A nanobody against a peptidase C51 domain protein from Arsenicibacter rosenii

The target is a peptidase C51 domain-containing protein from Arsenicibacter rosenii, possibly one domain of it: MTPPDSVLEARRACILRATASQAYVVEKTGRNDHPQIYEYFRVAGFPNAKSWDWHGRAWCGVFVYWAAKECGCVLPKGNYAMVLTWQNLKSFRLLPGEIPKPADVVTYKPYSHVEYVNIWPPDPRKLFFYADGGNTGGSVKTQIMVLRRKADVKTVIRIVR

The starting binder is a nanobody, numbered sequentially along its chain: QVQLQESGGGLVQAGGSLRLSCAASGSTSSILLMGWYRQAPGKEREFVATITFDDFTVYADSVKGRFTISRDNAKNTVYLQMNSLKPEDTAVYYCAVQEEGSVVTASDIAYWGQGTQVTVSS

Folding the sequences together gives this model.
Amino acid sequence: MTPPDSVLEARRACILRATASQAYVVEKTGRNDHPQIYEYFRVAGFPNAKSWDWHGRAWCGVFVYWAAKECGCVLPKGNYAMVLTWQNLKSFRLLPGEIPKPADVVTYKPYSHVEYVNIWPPDPRKLFFYADGGNTGGSVKTQIMVLRRKADVKTVIRIVR
Amino acid sequence: QVQLQESGGGLVQAGGSLRLSCAASGSTSSILLMGWYRQAPGKEREFVATITFDDFTVYADSVKGRFTISRDNAKNTVYLQMNSLKPEDTAVYYCAVQEEGSVVTASDIAYWGQGTQVTVSS
């Protein structure tokens, strides 16, 4: 059974409160090295990420996963540190004609990156939307309500269902 | 480089109105979004309202229906009309711009104004 709309909207709000709560996260040395980043990896199934070479600790994917788990989203087993894992959630992709909603997950054409939609203007003539993401702002921090181009989006994945 | 100058702050009684202005000068052709943030003593800076160059507006829930953001592109100026002011709206209000939304070079807020004090007495 599909949950009532009120439950789905509460889950979307939960995710965006969770991402907003992480605005303080800034890498200490620019090497993917904040304690909270290690927590994102731990939740995603990688408890030893602190000991990895820092180039392997890109964290945009596990940031998205962390917020999803905080808010009770159920995801298939997989490596959510990888942007490709998010892209390949084919059964979660928006259907043709569907408009992105808050807490939908987006990936990008020009770059290997994944974020949440915060606000997607429904008017197709509007060129931009707002996103929440980790490993942004020169790749060192969480950013909330950052402006992105709709045209750069590769996939939209609806994990609130 | 963009310079931002806020004006319009002041002291007003609860229920009153103020209109803030922020004029942008310098290298303004890359500005995609202008907006207002505020910071009360002892609190984090918080989002108030933004407007994109294509006229999409967003408001914080705490100000919806009371505040209106607008822009005048000929003057590179953004305005915040603040009506039905409450003591909890007391803060320093900062103008902000965002130039770049690309994923690789994404920046949060590229430039901030110096702030203008708004004080709402009960």

Every structure here is modelled, and every verdict on binding is a prediction computed from the modelled interface rather than a measurement.

The first trial, S107T in CDR3, ranks about level with the starting design, which remains the current lead. Serine has no stable contact, and threonine only grazes target Q143 and V146. Elsewhere, binder T52 packs against target L147 and binder E100 forms a salt bridge with target R149, to no net advantage.

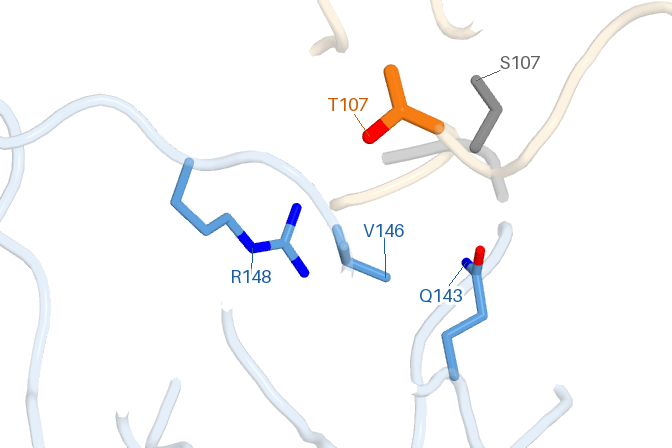
S107T near target Q143, V146 and R148, with the old side chain gray, the new one orange and target residues blue. Each close-up shows one of several predicted models, with close polar atoms joined by dashes; only those that persist from model to model count as bonds in the text.

F56I, in CDR2, ranks far worse. The phenylalanine lies against target I119, P121, K126 and Y130, whereas the isoleucine variant cannot be placed reliably on the target. Both side chains are hydrophobic, so shape probably matters: a short, branched group cannot cover the same surface as a flat ring.

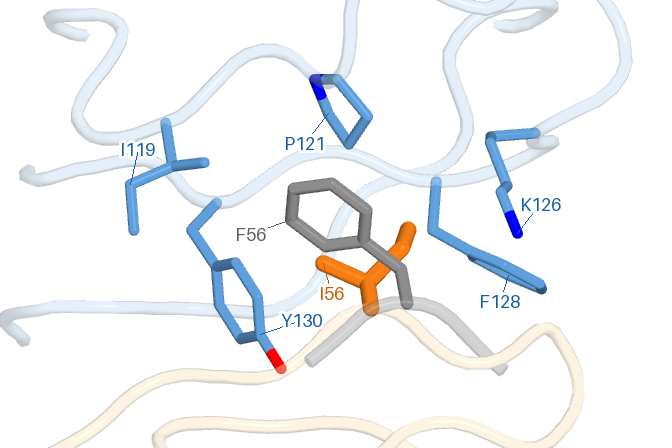
F56I with target I119, P121, K126, F128 and Y130.

With F56Y, the ranking is essentially unchanged and the current lead stands. Tyrosine keeps all of the phenylalanine's partners, suggesting that the ring is what counts and that its hydroxyl is merely tolerated. The E100 salt bridge appears again, and binder V103 meets target Q143 and V146, without evident benefit.

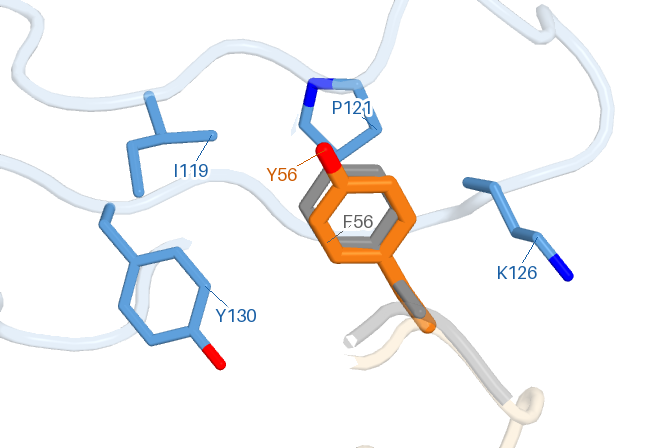
F56Y with target I119, P121, K126 and Y130.

T52I, also in CDR2, ranks far worse. Threonine only brushes target Y130 and L147, yet replacing it leaves no dependable model of the complex. A lightly touching residue may still occupy a tight space, or its hydroxyl may help to shape the loop.

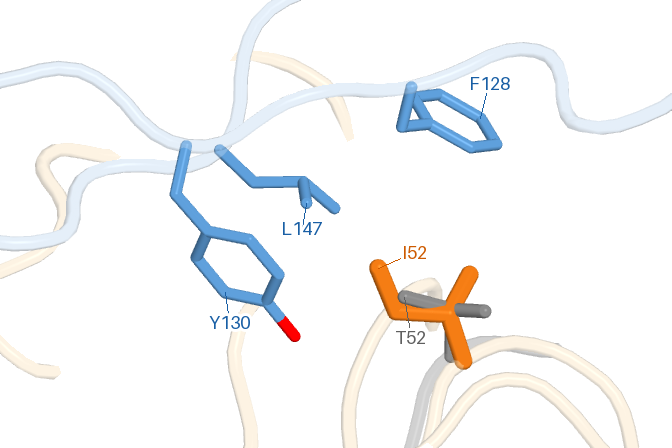
T52I, overlaid on the earlier pose, with target F128, Y130 and L147.

The neighboring replacement F53Y ranks about the same as the current lead and is not kept. Phenylalanine packs against target F128, but tyrosine finds no lasting partner and the binder shifts. Binder T52 gains target L147 and E100 pairs with target R149, which may offset the loss.

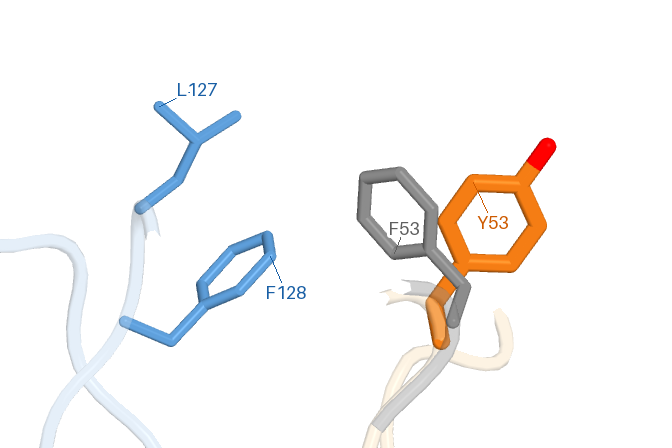
F53Y with target L127 and F128.

A106Q, in CDR3, makes no appreciable difference to the ranking. Neither alanine nor glutamine engages the target consistently in this pose, so the added amide has nothing to recognize. The E100 salt bridge recurs, and the current lead is retained.

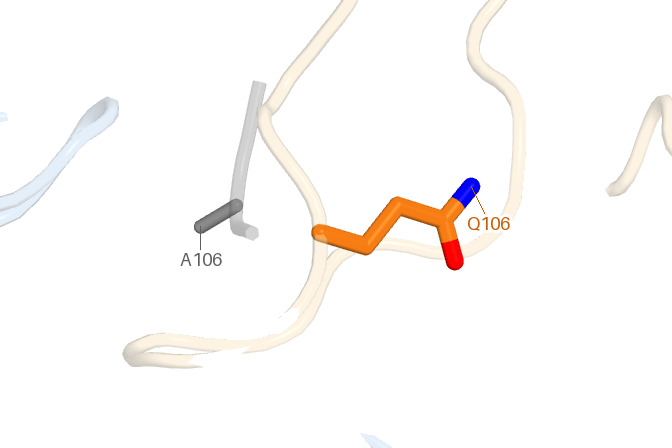
A106Q, with the old binder overlaid on the new pose and no target residue close enough to draw.

Back in CDR2, D54M ranks far worse. The aspartate residue packs against target K126, hydrogen bonds to it through the binder backbone, and also bonds to the backbone of target L127. With methionine, no convincing pose emerges. A long, nonpolar side chain cannot reproduce a carboxylate's hydrogen bonding, and its arrival plausibly unsettles this whole arrangement.

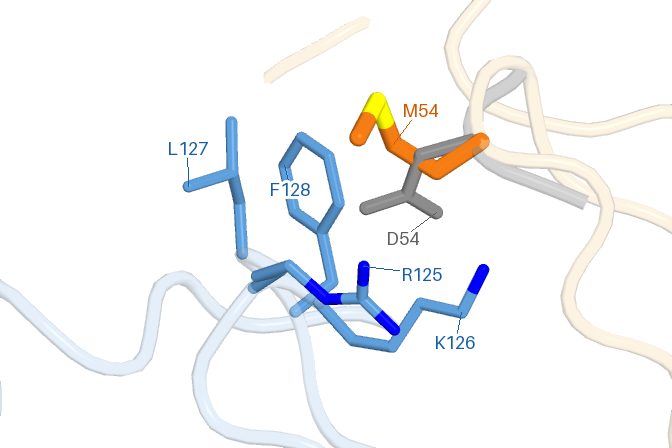
D54M, overlaid on the earlier pose, with target R125, K126, L127 and F128.

Q98E, in CDR3, also ranks far worse. The glutamine has no persistent target contact at this stage, so the contacts do not explain why the glutamate variant lacks a reliable pose. The replacement preserves size but adds a charge and removes a hydrogen bond donor, and either could matter.

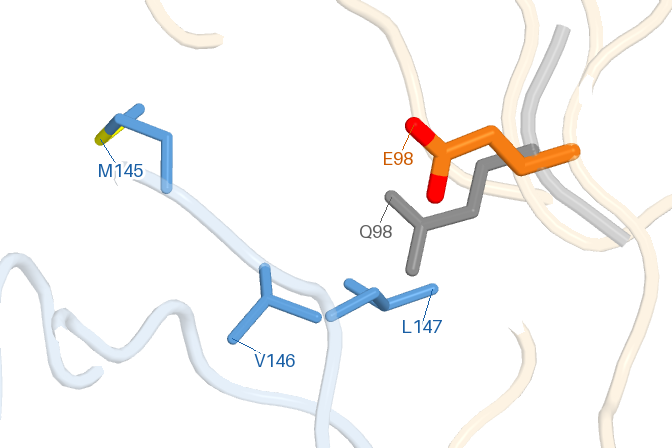
Q98E with target M145, V146 and L147.

For V103L, further along CDR3, the ranking holds roughly steady. Valine makes no regular contact, while the longer leucine reaches target Y108, Y111 and R148, and the E100 salt bridge returns. Touching more of the target does not by itself improve predicted binding, and the replacement is dropped.

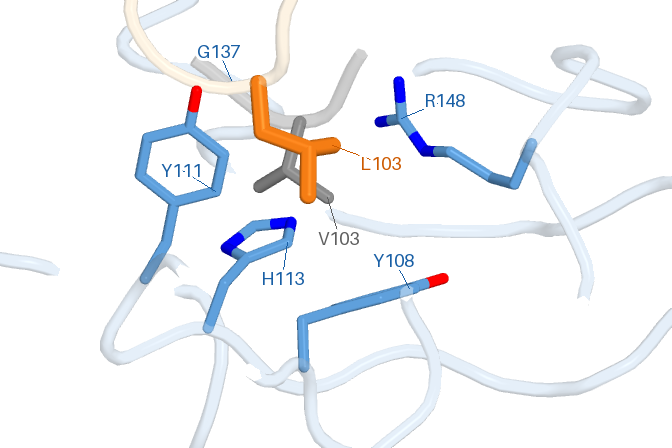
V103L with target Y108, Y111, H113, G137 and R148.

G101N, in the same loop, ranks on a par with the current lead. Glycine skims target L147, and asparagine settles against nothing. Binder T52 gains target L147, V58 gains target M145 and E100 pairs with target R149, but the starting design stays in place.

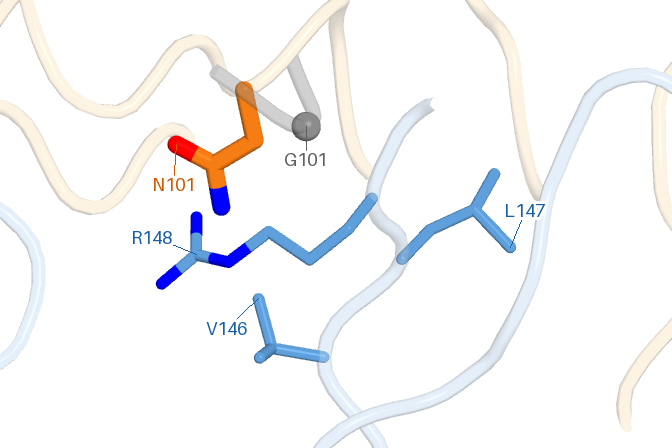
G101N with target V146, L147 and R148.

T52F ranks far worse. As with isoleucine, threonine's light touch on target Y130 and L147 gives way to a complex that cannot be modelled with confidence. Both replacements are larger and lack the hydroxyl, which suggests a need for a small or polar residue without distinguishing between the two.

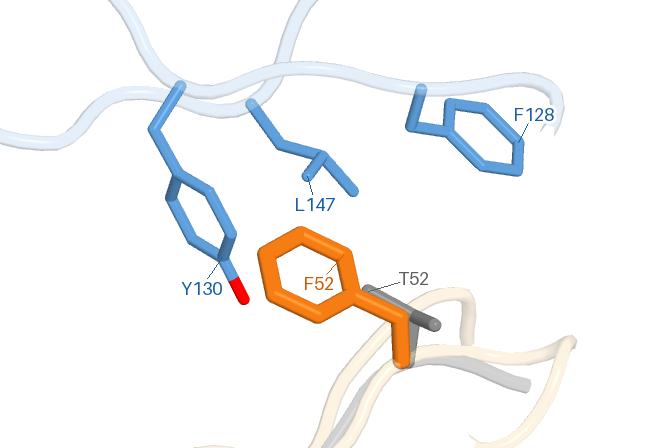
T52F, overlaid on the earlier pose, with target F128, Y130 and L147.

V104R, in CDR3, ranks better and becomes the current lead. Valine has no stable partner, and the arginine lies close to target R149, a like-charge pairing that should not help. However, the binder shifts, bringing its V103 against target L147, A106 against target Y111 and D108 against target K141. The gain probably comes from this reseating of the loop.

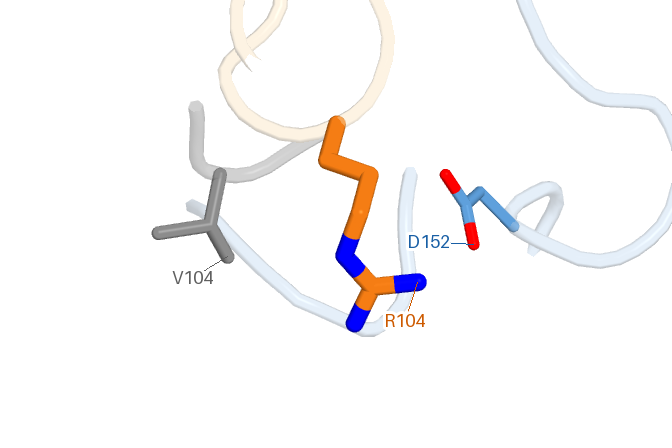
V104R near target D152, with the old binder overlaid on the new pose.

On this new background, A106E ranks worse. Alanine now packs against target Y111 and makes a backbone hydrogen bond to target R148, whereas glutamate merely grazes target G138. The pose moves, and although binder E100 packs against target R149, V103 loses target L147 and D108 loses its salt bridge to target K141. Position 106 accepted glutamine while it was free of the target, but once seated it seems poorly suited to a larger, charged group.

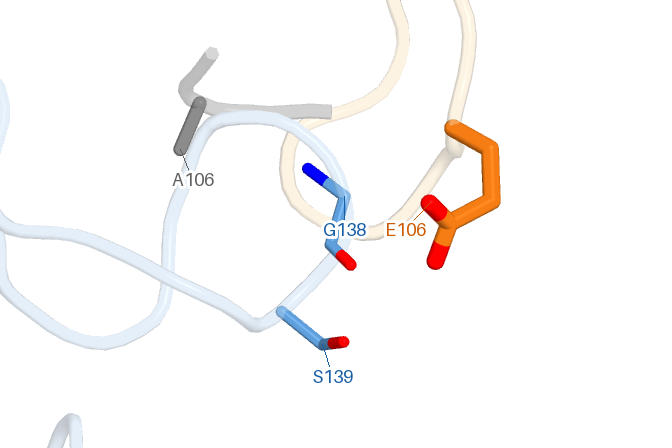
A106E near target G138 and S139, with the old binder overlaid on the new pose.

F53I ranks better and joins V104R in the current lead. In the shifted pose, the CDR2 phenylalanine no longer holds a target contact, and isoleucine restores packing against target F128. The compact hydrophobic group appears to fit this pose more readily than a ring, even though binder V103 leaves target L147 and D108 loses a backbone hydrogen bond to target Q143.

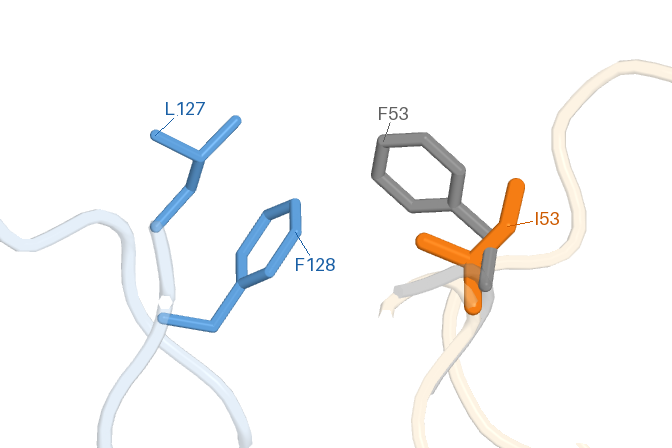
F53I with target L127 and F128.

E100V, in CDR3, ranks worse. Glutamate forms a salt bridge with target R149, which valine hardly reaches. That bridge accompanied several earlier replacements without lifting their rank, but removing the acid here suggests that it does contribute.

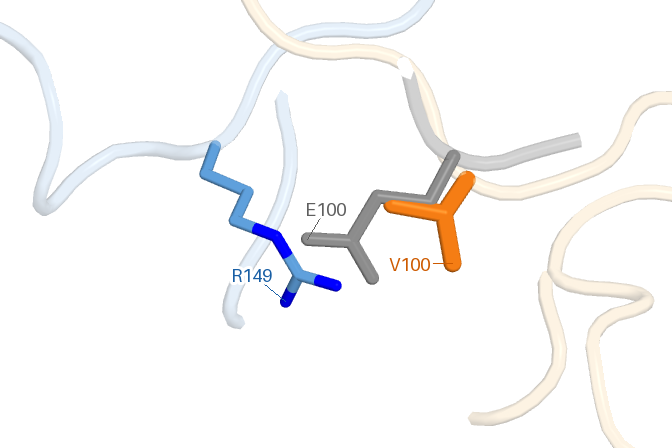
E100V with target R149.

D108A, in CDR3, ranks better and is carried forward. The aspartate's salt bridge with target K141 gives way to alanine packing against target V146. Binder T50 also meets target Y130, and V103 meets target L147 and R149. An exposed salt bridge competes with water and can be worth little, so closer nonpolar packing may more than repay its loss.

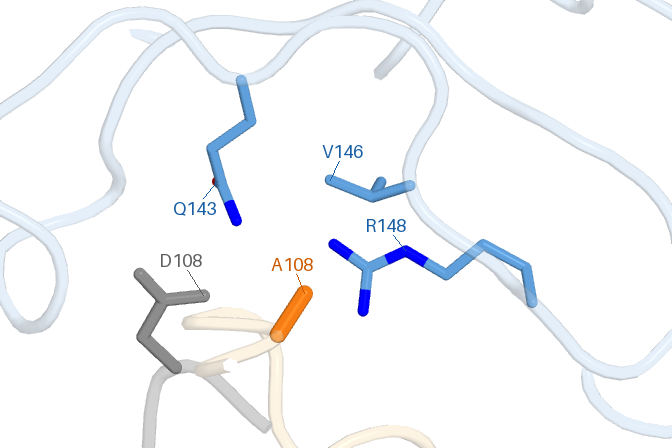
D108A near target Q143, V146 and R148, with the old binder overlaid on the new pose.

L32I, in CDR1, ranks better and is adopted. Leucine in the current lead contacts only target F128, while isoleucine reaches both F128 and L147. Binder T52 gains packing against target Y130 and L147, and E100 against target R149, as V103 withdraws from target L147, R148 and R149. Moving the side chain's branch point seems to improve the fit over this hydrophobic patch.

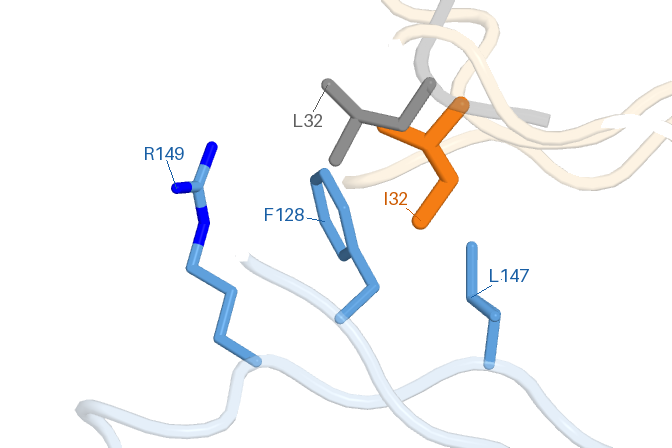
L32I with target F128, L147 and R149.

The best design overall is L32I + F53I + V104R + D108A, which ranks far better than the start and has a confidently predicted interface: QVQLQESGGGLVQAGGSLRLSCAASGSTSSIILMGWYRQAPGKEREFVATITIDDFTVYADSVKGRFTISRDNAKNTVYLQMNSLKPEDTAVYYCAVQEEGSVRTASAIAYWGQGTQVTVSS

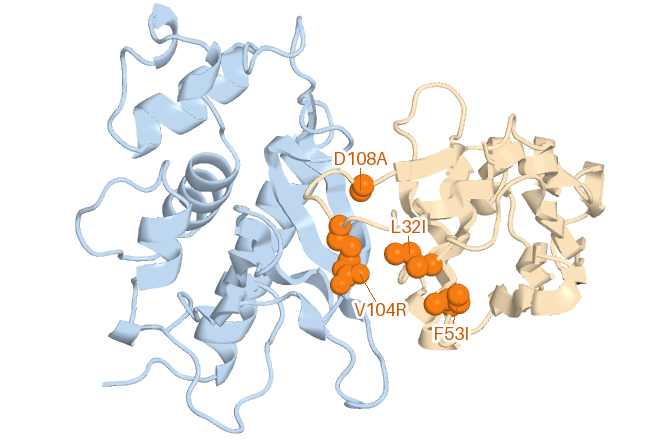
The final complex, with the target pale blue, the binder pale orange and the side chains that differ from the start as orange spheres.

The predictions favor a binder that closely covers the target's hydrophobic surface at I119, P121, F128, Y130, M145 and L147. On the binder, this means an aromatic ring at 56, either phenylalanine or tyrosine, and isoleucine at 32 and 53 against target F128. Binder L33, V58 and framework F47 complete the packing, although no trial tests them. A small threonine at 52 fits against target Y130 and L147, and alanines at 106 and 108 suit the approach to target Y111, H113 and V146.

The favored polar residues have specific partners. In the final model, binder D54 bonds to target K126 and the L127 backbone, T50 to target Y130, and Q98 to the target L147 backbone. Binder E100 pairs with target R149, while R104 forms a salt bridge with target D152 despite remaining near R149.

The predictions disfavor bulky hydrophobic groups at binder position 52, loss of the ring at 56, nonpolar replacements for the acids at 54 and 100, and glutamate at 98 or at the seated position 106. Extra contacts at 103 or 107 bring no predicted gain, and the acid at 108 is better given up for a small nonpolar side chain.